# Fitting an antibody to a DUF6265 domain-containing protein

The surface this antibody Fv covers is a set of strands bearing aromatic and aliphatic side chains, bordered by loops rich in acidic residues. It belongs to a DUF6265 domain-containing protein from Bacteroidota. All structures and binding effects described here are computed, and none has been measured.

Target sequence: MKKLILIILPLLIFSCKNPAASLVVTEAEATNFDWLLGNWRRTNEQEDRETFESWSKKNKTEYHGFGYTLQNNDTIWKETINLVELNGIWRFEVAGKGETKPTVFKLTKFGKEEFICENPENEFPKLIQYYKEADNLKAMITDEEMKISFNFKKIHSLKKK

Starting antibody: VH: QVQLVQSGAEVRKPGASVKVSCKASGDTSSNFEISWVRQAPGQGLEWMGGIFFFDDKTNYAQAFQGRVTITANESTSTAYMELSSLRSEDTAIYYCARTPPGADFFPYWGAGTLVTVSS VL: DIQMTQSPSTLSASIGDRVTITCRASEGISGGLAWYQQKPGKAPKLLIYKENGLRSGAPSRFSGSGSGTDFTLTISSLQPDDFATYYCQQYYNSPYTFGGGTKLEIK

Structure prediction before any mutation:
């Protein structure tokens, strides 16, 4: 009467008859962006700037990002990001200061430690990629003509502001 | 497409001021900088200064400090450059240029505004 | 201020020639360098960013190289459309200074 639990996959697998389908569903249902969590500092930027990004998790379907850039201790840029699942589709919703309507990018690819989101109607960028590389976070933005890369290292706390 | 539309040509006398406008279109974000670059006849490019639309923070080249004022109107996505105490040497084409997020090179330029300073 | 010294100021060349234009920064700029092409009566046009990143749509005969303080723009086989003035620009630290320009003329 022991080890019945070992033979039976989690309750979510109960809705799937195929063990292979259960494994695929388990990986898909375990899709998360927890590899984003924490505080990050950009390492590949011009000398007079410091860019920071932080990620937190509200629930299984919602992550919040916050990015800002300092130049000579003044905030020159900031944005908020909602990474949210709505109606089975993950969205990357970006809003800058004073923006009442976010710019929405649809996730078109995601894996264990990567996602790509796209908005072909946006002028720049049209595509945003995030991925983890060892302990570092990487991002890239592009529009078919040029791309800009962001290399982030994890930090313990954000710089003020 | 990102487009920068500049105001028309200007003629001024020495000692006057001029104000040139640059309207950005094709992007509603306020997370970019507009810079002003001038070019006198037969001369090279000279960066004058720029403004971040986020907080109206300005940065000026030392050569123009005290004579140039750069402002922005976020609601119209328009930047302005005002140059005072004009001299004949200020005769130039004045360009606005826009940076992409996360870098300060200029993929986007206005067509330029000719400012002529003559007595 | 970071000074950008560009040479030569004028360069005469023939169609098909390999052309090299140089740009030196007064201090290290850590790859924050761009190259622009300007034709008479037109705004400058970005060719190269991050010292060697060719903008999509720019001809593949253009390439950038260099590091630290010394940078080069190369045109591998000069075409009629390439006769123009070329500027380097550092964007590592404000003010974002330009080189003096190189006018590329037909020989």
């Amino acid at each position: 009467m022991k080890k019945l639990i070992l033979i039976i996959l989690p309750l979510l697998i109960f809705s799937c008859k195929n063990p292979a389908a259960s494994l695929v569903v388990t990986e898909a249902e375990a899709t998360n962006f927890d590899w984003l969590l924490g505080n990050w500092r950009r390492t590949n930027e011009q000398e007079d700037r410091e860019t920071f990004e932080s990620w937190s998790k509200k629930n299984k379907t919602e992550y919040h990002g916050f990015g800002y850039t300092l130049q000579n201790n003044d905030t020159i840029w900031k944005e908020t990001i909602n990474l949210v699942e709505l109606n089975g589709i993950w969205r990357f919703e970006v809003a800058g200061k004073g923006e009442t309507k976010p710019t929405v990018f649809k996730l078109t690819k995601f894996g264990k430690e990567e996602f790509i989101c796209e908005n072909p109607e946006n002028e720049f960028p049209k595509l945003i990629q995030y991925y983890k590389e060892a302990d570092n976070l990487k991002a890239m933005i592009t529009d078919e003509e040029m791309k800009i890369s962001f290399n982030f290292k994890k930090i313990h706390s954000l710089k003020k502001k | 497409q990102v487009q920068l539309v500049q105001s028309g040509a200007e003629v001024r006398k020495p000692g006057a001021s001029v104000k040139v406008s640059c309207k950005a279109s094709g992007d509603t974000s306020s997370n970019f900088e507009i810079s002003w670059v001038r070019q006198a006849p037969g001369q090279g490019l000279e960066w004058m200064g720029g403004i971040f639309f986020f907080d109206d923070k300005t940065n000026y080249a030392q050569a123009f400090q005290g004579r140039v004022t750069i402002t922005a109107n976020e609601s119209t996505s328009t930047a302005y450059m005002e140059l005072s105490s004009l001299r004949s040497e200020d005769t130039a084409i004045y360009y606005c240029a826009r940076t992409p997020p996360g870098a300060d090179f200029f993929p986007y330029w206005g067509a330029g505004t000719l400012v002529t300073v003559s007595s | 201020d970071i000074q950008m010294t560009q040479s030569p100021s004028t360069l005469s060349a023939s169609i098909g020639d390999r052309v090299t234009i140089t740009c030196r920064a007064s201090e290290g700029i850590s790859g924050g360098l761009a190259w622009y092409q300007q034709k008479p009566g037109k705004a400058p046009k970005l060719l190269i960013y991050k010292e060697n990143g060719l903008r999509s749509g720019a001809p593949s005969r253009f390439s950038g190289s260099g590091s630290g303080t010394d940078f080069t723009l190369t045109i591998s086989s000069l075409q009629p459309d390439d006769f123009a003035t070329y500027y380097c620009q550092q964007y590592y630290n404000s003010p974002y200074t330009f080189g003096g320009g190189t006018k590329l003329e037909i020989k």

Antibody residues carry H: or L: for the heavy or light chain, target residues have no prefix, and numbering is sequential along each chain. Each trial modifies the template, meaning the best design so far, and is compared with it.

## The light chain and the acidic loops

Introducing H:Thr28Ser/L:Arg55Phe leaves predicted affinity about unchanged. H:Thr28 only grazes Glu99, and serine makes no lasting contact. L:Phe55 exchanges a salt bridge with Glu145 for packing against Glu145 and Met146, possibly an even trade. The starting design remains the template.

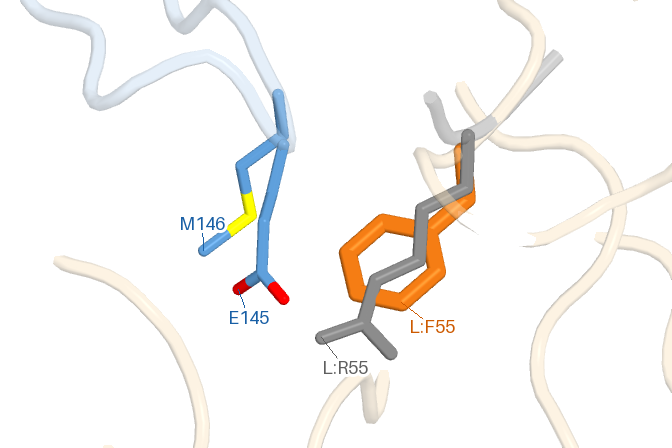
L:Arg55Phe beside Glu145 and Met146, with the old side chain gray, the new one orange and target residues blue. Each close-up shows one of several predicted models, with close polar atoms joined by dashes; the description keeps to bonds found in a majority of the models.

Following H:Lys57Met/L:Tyr92Phe, the antibody is predicted to bind more weakly. Methionine rests against Asp74 as lysine does. L:Phe92 keeps the packing against Gln46 and Glu47 and the backbone hydrogen bond, but lacks the hydroxyl that bonds to Glu47. Losing either that bond or the positive charge near Asp74 could be responsible, and neither substitution is kept.

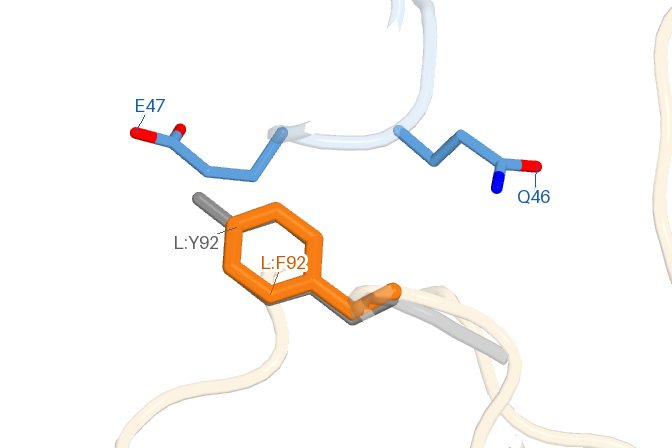
L:Tyr92Phe with Gln46 and Glu47.

With the template as the baseline, L:Gly32Tyr raises predicted affinity. Glycine makes no stable contact here, whereas tyrosine lies against Glu45 and Gln46 and hydrogen-bonds to the backbone of Asn44 and Glu45. L:Tyr91 also comes to rest against Gln46. The ring probably fills unused space beside this loop, and it joins the template.

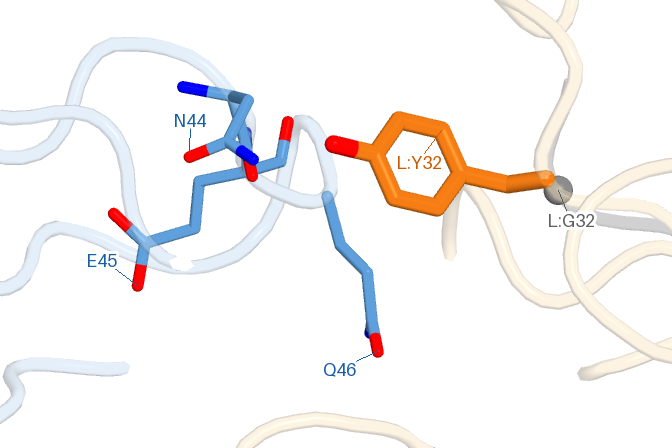
L:Gly32Tyr with Asn44, Glu45 and Gln46.

## CDR-H3 and its light-chain neighbors

In CDR-H3, H:Pro101Ile leaves modelled binding much as it is. Proline touches both Phe124 and Ile141, while isoleucine reaches only Phe124. Some other contacts lapse, including the salt bridge from H:Glu33 to Arg49, so the contacts do not readily explain the tolerance. Proline stays.

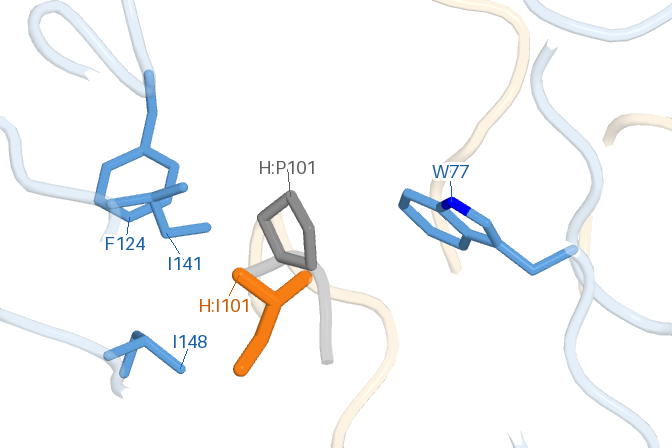
H:Pro101Ile among Trp77, Phe124, Ile141 and Ile148.

If H:Pro107Ile is applied, binding is expected to go down. Both side chains pack against Met146, so the direct contact offers no explanation. Proline's rigid ring may help shape the loop, since without it H:Asp104 sits close to the similarly charged Asp48. The substitution is dropped.

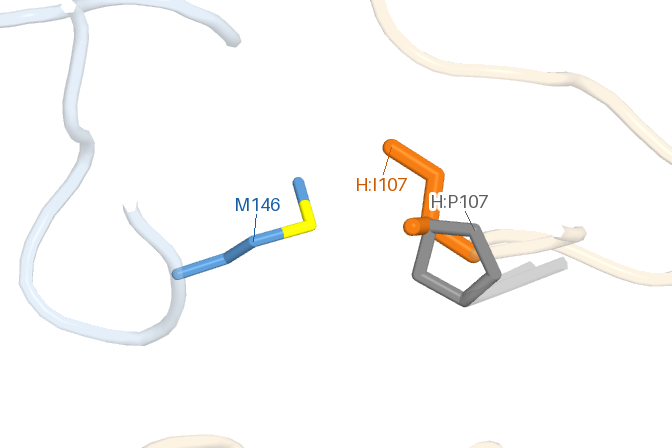
H:Pro107Ile beside Met146.

H:Pro101Phe is roughly binding-neutral in the prediction. The ring keeps Ile141 and exchanges Phe124 for Ile148. This position seems to accept quite different nonpolar shapes without profiting from extra bulk, and the template retains proline.

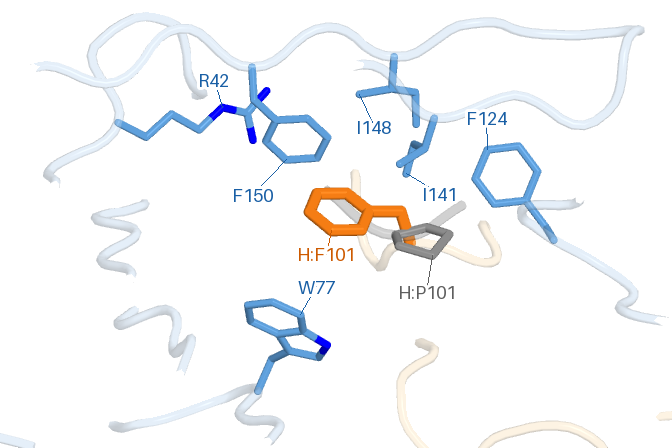
H:Pro101Phe with nearby residues including Phe124, Ile141 and Ile148.

Introducing L:Tyr32Phe leaves computed affinity about the same. The hydrogen bonds to the backbone of Asn44 and Glu45 disappear, while packing against Glu45 and Gln46 persists. Because only the hydroxyl is removed, the comparison suggests that the ring supplies most of the advantage over glycine. Tyrosine stays.

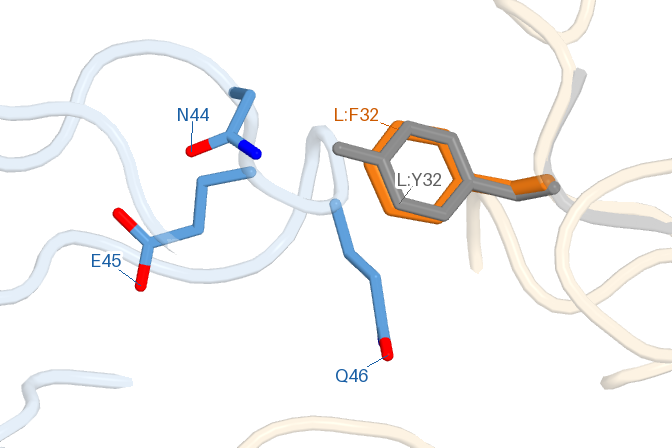
L:Tyr32Phe with Asn44, Glu45 and Gln46.

Following H:Gly102Tyr/L:Arg55Phe, the antibody is predicted to bind more strongly. H:Gly102 offers only a backbone hydrogen bond to Arg42. Tyrosine instead packs against Trp77 and Phe150 and hydrogen-bonds to Trp77 and Glu79, matching a site that is both aromatic and polar. L:Phe55 again gives up the Glu145 salt bridge and reaches Met146. Its earlier neutral showing hints that tyrosine matters more, although this trial cannot separate them. Both enter the template.

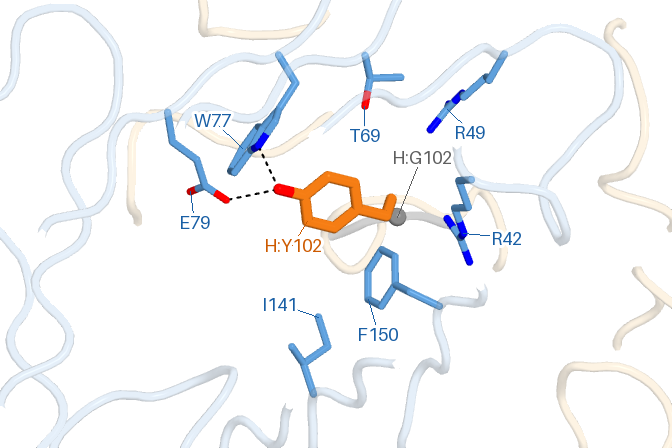
H:Gly102Tyr with nearby residues including Arg42, Trp77, Glu79 and Phe150.

## The CDR-H1 edge

Relative to this template, H:Gly26Asn/H:Asp27Glu keeps predicted affinity near baseline. H:Gly26 only brushes Glu123, and H:Asp27 lies against it despite their shared negative charge. Neither replacement holds a steady contact, so lost packing may offset relieved repulsion, or this edge may simply contribute little. The pair is not kept.

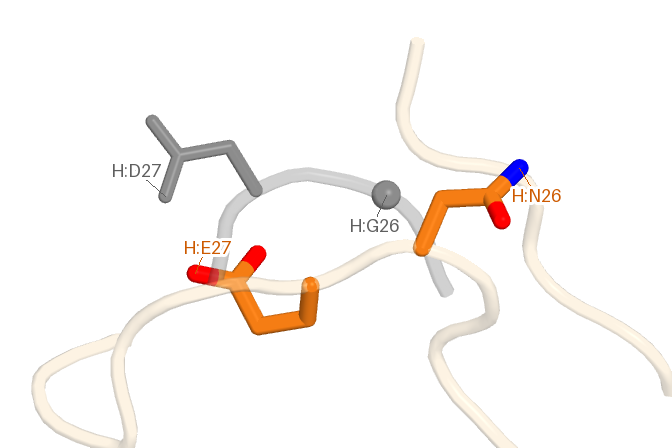
H:Gly26Asn/H:Asp27Glu, with the old antibody laid onto the new pose and no target residue near enough to draw.

## The Trp77 patch and CDR-L3

Across CDR-H3 and CDR-L3, H:Tyr102Gly/L:Asn93Arg weakens modelled binding. Glycine recovers its backbone bond to Arg42 but forfeits the contacts with Trp77, Glu79 and Phe150. L:Arg93 replaces simple packing against Glu47 with a salt bridge. The vacated aromatic site is the likelier cause, and the template stands.

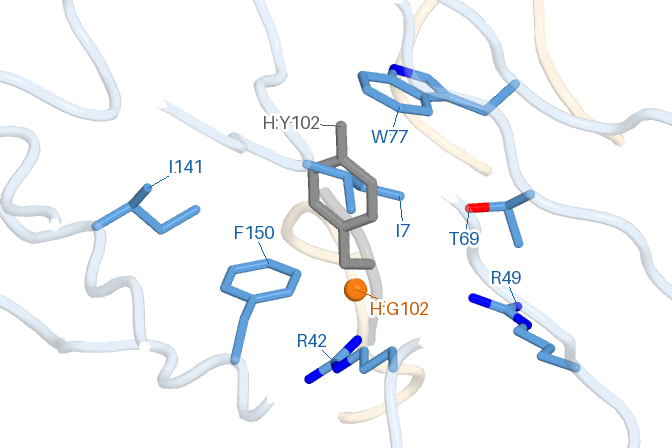
H:Tyr102Gly with nearby residues including Arg42, Trp77 and Phe150.

If L:Asn93Arg is applied alone, binding is expected to stay about flat. The salt bridge with Glu47 forms again, perhaps earning little more than it costs to draw the charges out of water. Arginine is not adopted here, but this trial isolates removal of H:Tyr102 as the source of the preceding loss.

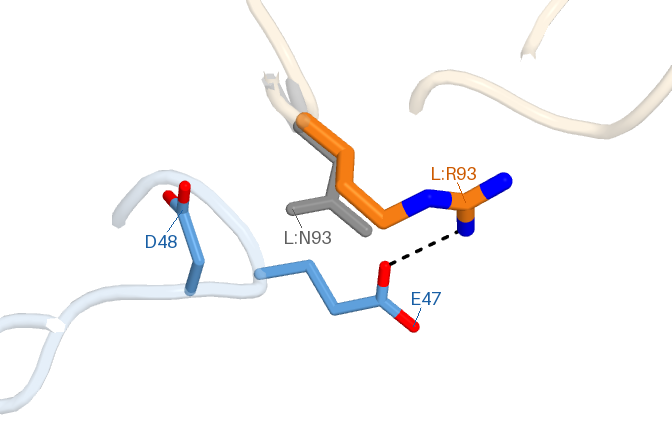
L:Asn93Arg beside Glu47 and Asp48.

H:Ser30Tyr/H:Phe54Met is close to neutral for predicted binding. Where serine merely skims the target, H:Tyr30 packs against Glu79 and hydrogen-bonds to it. Meanwhile, H:Met54 in CDR-H2 keeps Lys97 but loses the ring's contacts with Ile76, Trp77 and Lys78. A gain and a loss may be cancelling, and neither substitution is carried forward.

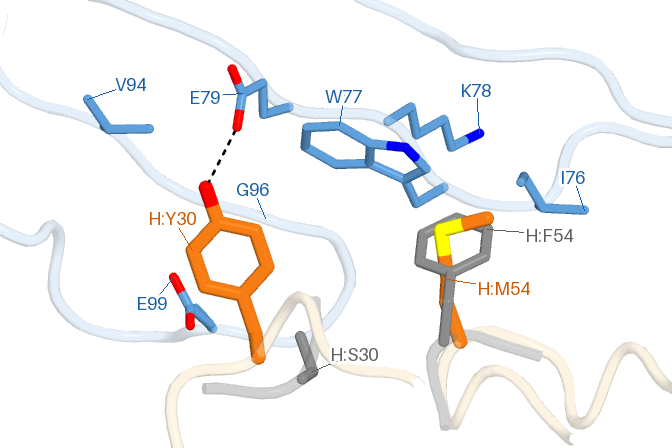
H:Ser30Tyr/H:Phe54Met with nearby residues including Ile76, Trp77, Lys78 and Glu79.

## Around Met146 and Arg49

Introducing H:Phe105Leu decreases predicted affinity. Leucine still touches Met146, but H:Pro100 and H:Pro107 no longer do, and H:Asp104 loses its backbone bond to Gln46. The larger, flat ring probably braces CDR-H3 so that its neighbors meet the target. Phenylalanine stays.

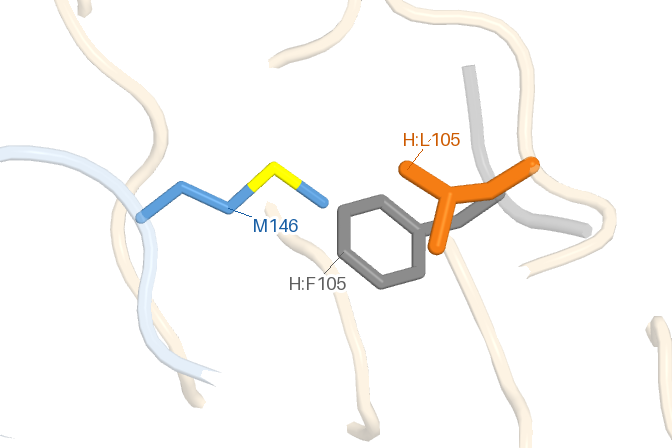
H:Phe105Leu beside Met146.

Following H:Phe52Tyr/L:Glu27Gln, the antibody is predicted to bind about as strongly as before. H:Tyr52 preserves the packing against Ile76 and adds a hydrogen bond to Arg49, while L:Gln27 removes a negative charge near Glu47. Both look chemically helpful, so the contacts leave the flat result unexplained. The template is unchanged.

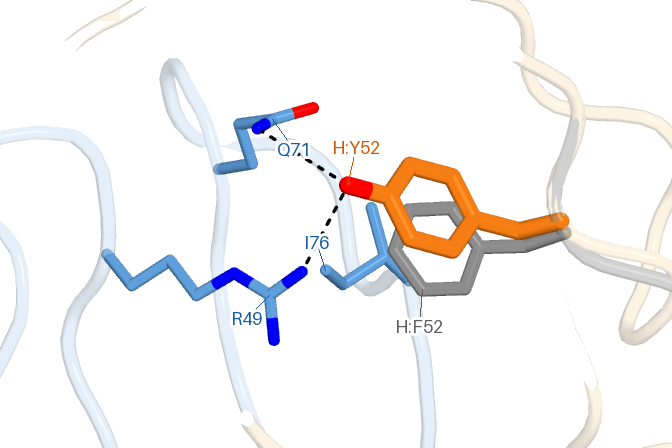
H:Phe52Tyr with Arg49, Gln71 and Ile76.

With the template as the baseline, H:Tyr102Glu/L:Tyr49Val lowers computed affinity. Glutamate loses the hydrogen bonds to Trp77 and Glu79 and lies among Ile141, Ile148 and Phe150, probably poor surroundings for a charge. In the framework, L:Tyr49 packs against Met146 and bonds to the Lys147 backbone, while the shorter valine does neither. Either substitution could do harm, and both are discarded.

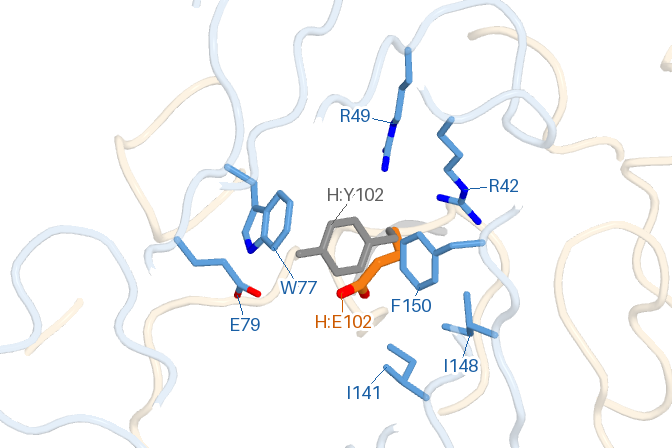
H:Tyr102Glu with nearby residues including Trp77, Glu79, Ile141, Ile148 and Phe150.

## The loop from Gln46 to Asp48

Along this loop, H:Asp104Ser/L:Asn93Arg strengthens predicted binding. Serine keeps aspartate's hydrogen bonding to Gln46 and replaces the Arg49 salt bridge with a hydrogen bond. L:Arg93 pairs with Glu47, which no longer sits close to L:Glu27. Since arginine alone is neutral on the same template, serine makes the difference, either independently or together with it. Shedding negative charge beside an acidic loop plausibly outweighs the lost salt bridge. Both substitutions join the template.

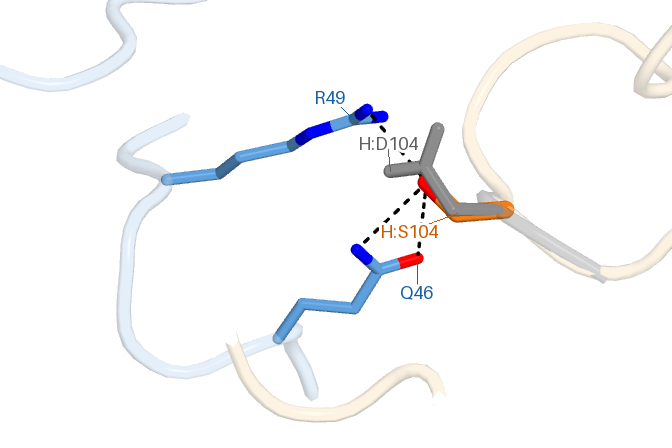
H:Asp104Ser with Gln46 and Arg49.

If H:Ser30Asp/L:Ser94Leu is applied, binding is expected to remain about level. L:Leu94 keeps the backbone bond to Asp48 and adds packing against Asp48 and Gln71. H:Asp30 meets Trp77 more closely than serine does, but places its charge near Glu99, which may offset the added packing. Neither is kept.

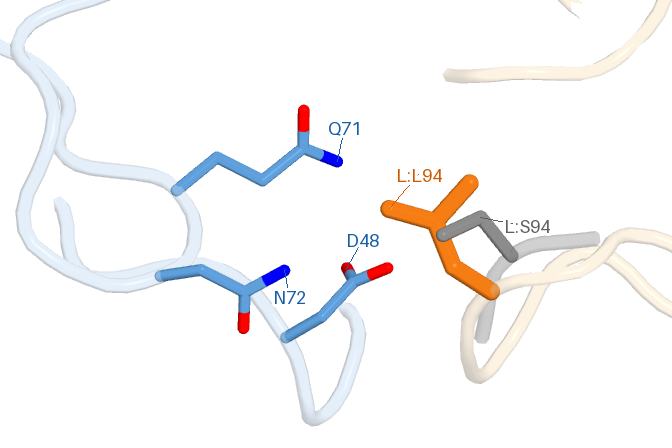
L:Ser94Leu with Asp48, Gln71 and Asn72.

## The whole interface

The best design carries H:Gly102Tyr/H:Asp104Ser/L:Gly32Tyr/L:Arg55Phe/L:Asn93Arg. It is predicted to bind far better than the starting antibody, and its interface is modelled with confidence.

Final antibody: VH: QVQLVQSGAEVRKPGASVKVSCKASGDTSSNFEISWVRQAPGQGLEWMGGIFFFDDKTNYAQAFQGRVTITANESTSTAYMELSSLRSEDTAIYYCARTPPYASFFPYWGAGTLVTVSS VL: DIQMTQSPSTLSASIGDRVTITCRASEGISGYLAWYQQKPGKAPKLLIYKENGLFSGAPSRFSGSGSGTDFTLTISSLQPDDFATYYCQQYYRSPYTFGGGTKLEIK

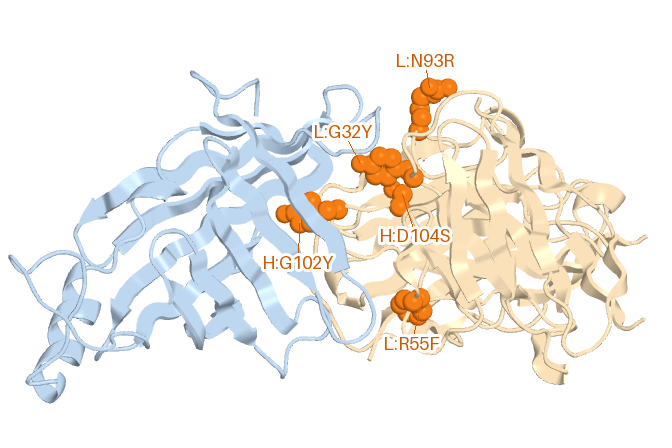
The final complex, with the target pale blue, the antibody pale orange and side chains that differ from the start as orange spheres.

Against this target, the predictions favor aromatic rings at two positions that start as glycine. H:Tyr102 suits the site formed by Trp77, Glu79 and Phe150, and either tyrosine or phenylalanine at L:32 covers Glu45 and Gln46. Around Met146, they favor retaining H:Phe105 and H:Pro107. L:Tyr49 and L:Phe55 complete that nonpolar cluster, although neither is tested alone.

Along the acidic loop, the favored arrangement combines a small, neutral hydrogen-bonding residue at H:104 with arginine at L:93, and leaves L:Tyr92 in place. H:101 tolerates varied nonpolar side chains, and the trials involving CDR-H1 bring no net benefit.

The predictions argue against glycine and probably an acid at H:102, and against branched aliphatic replacements at H:105 and H:107. They also caution against assuming that an extra salt bridge or hydrogen bond is enough to improve binding.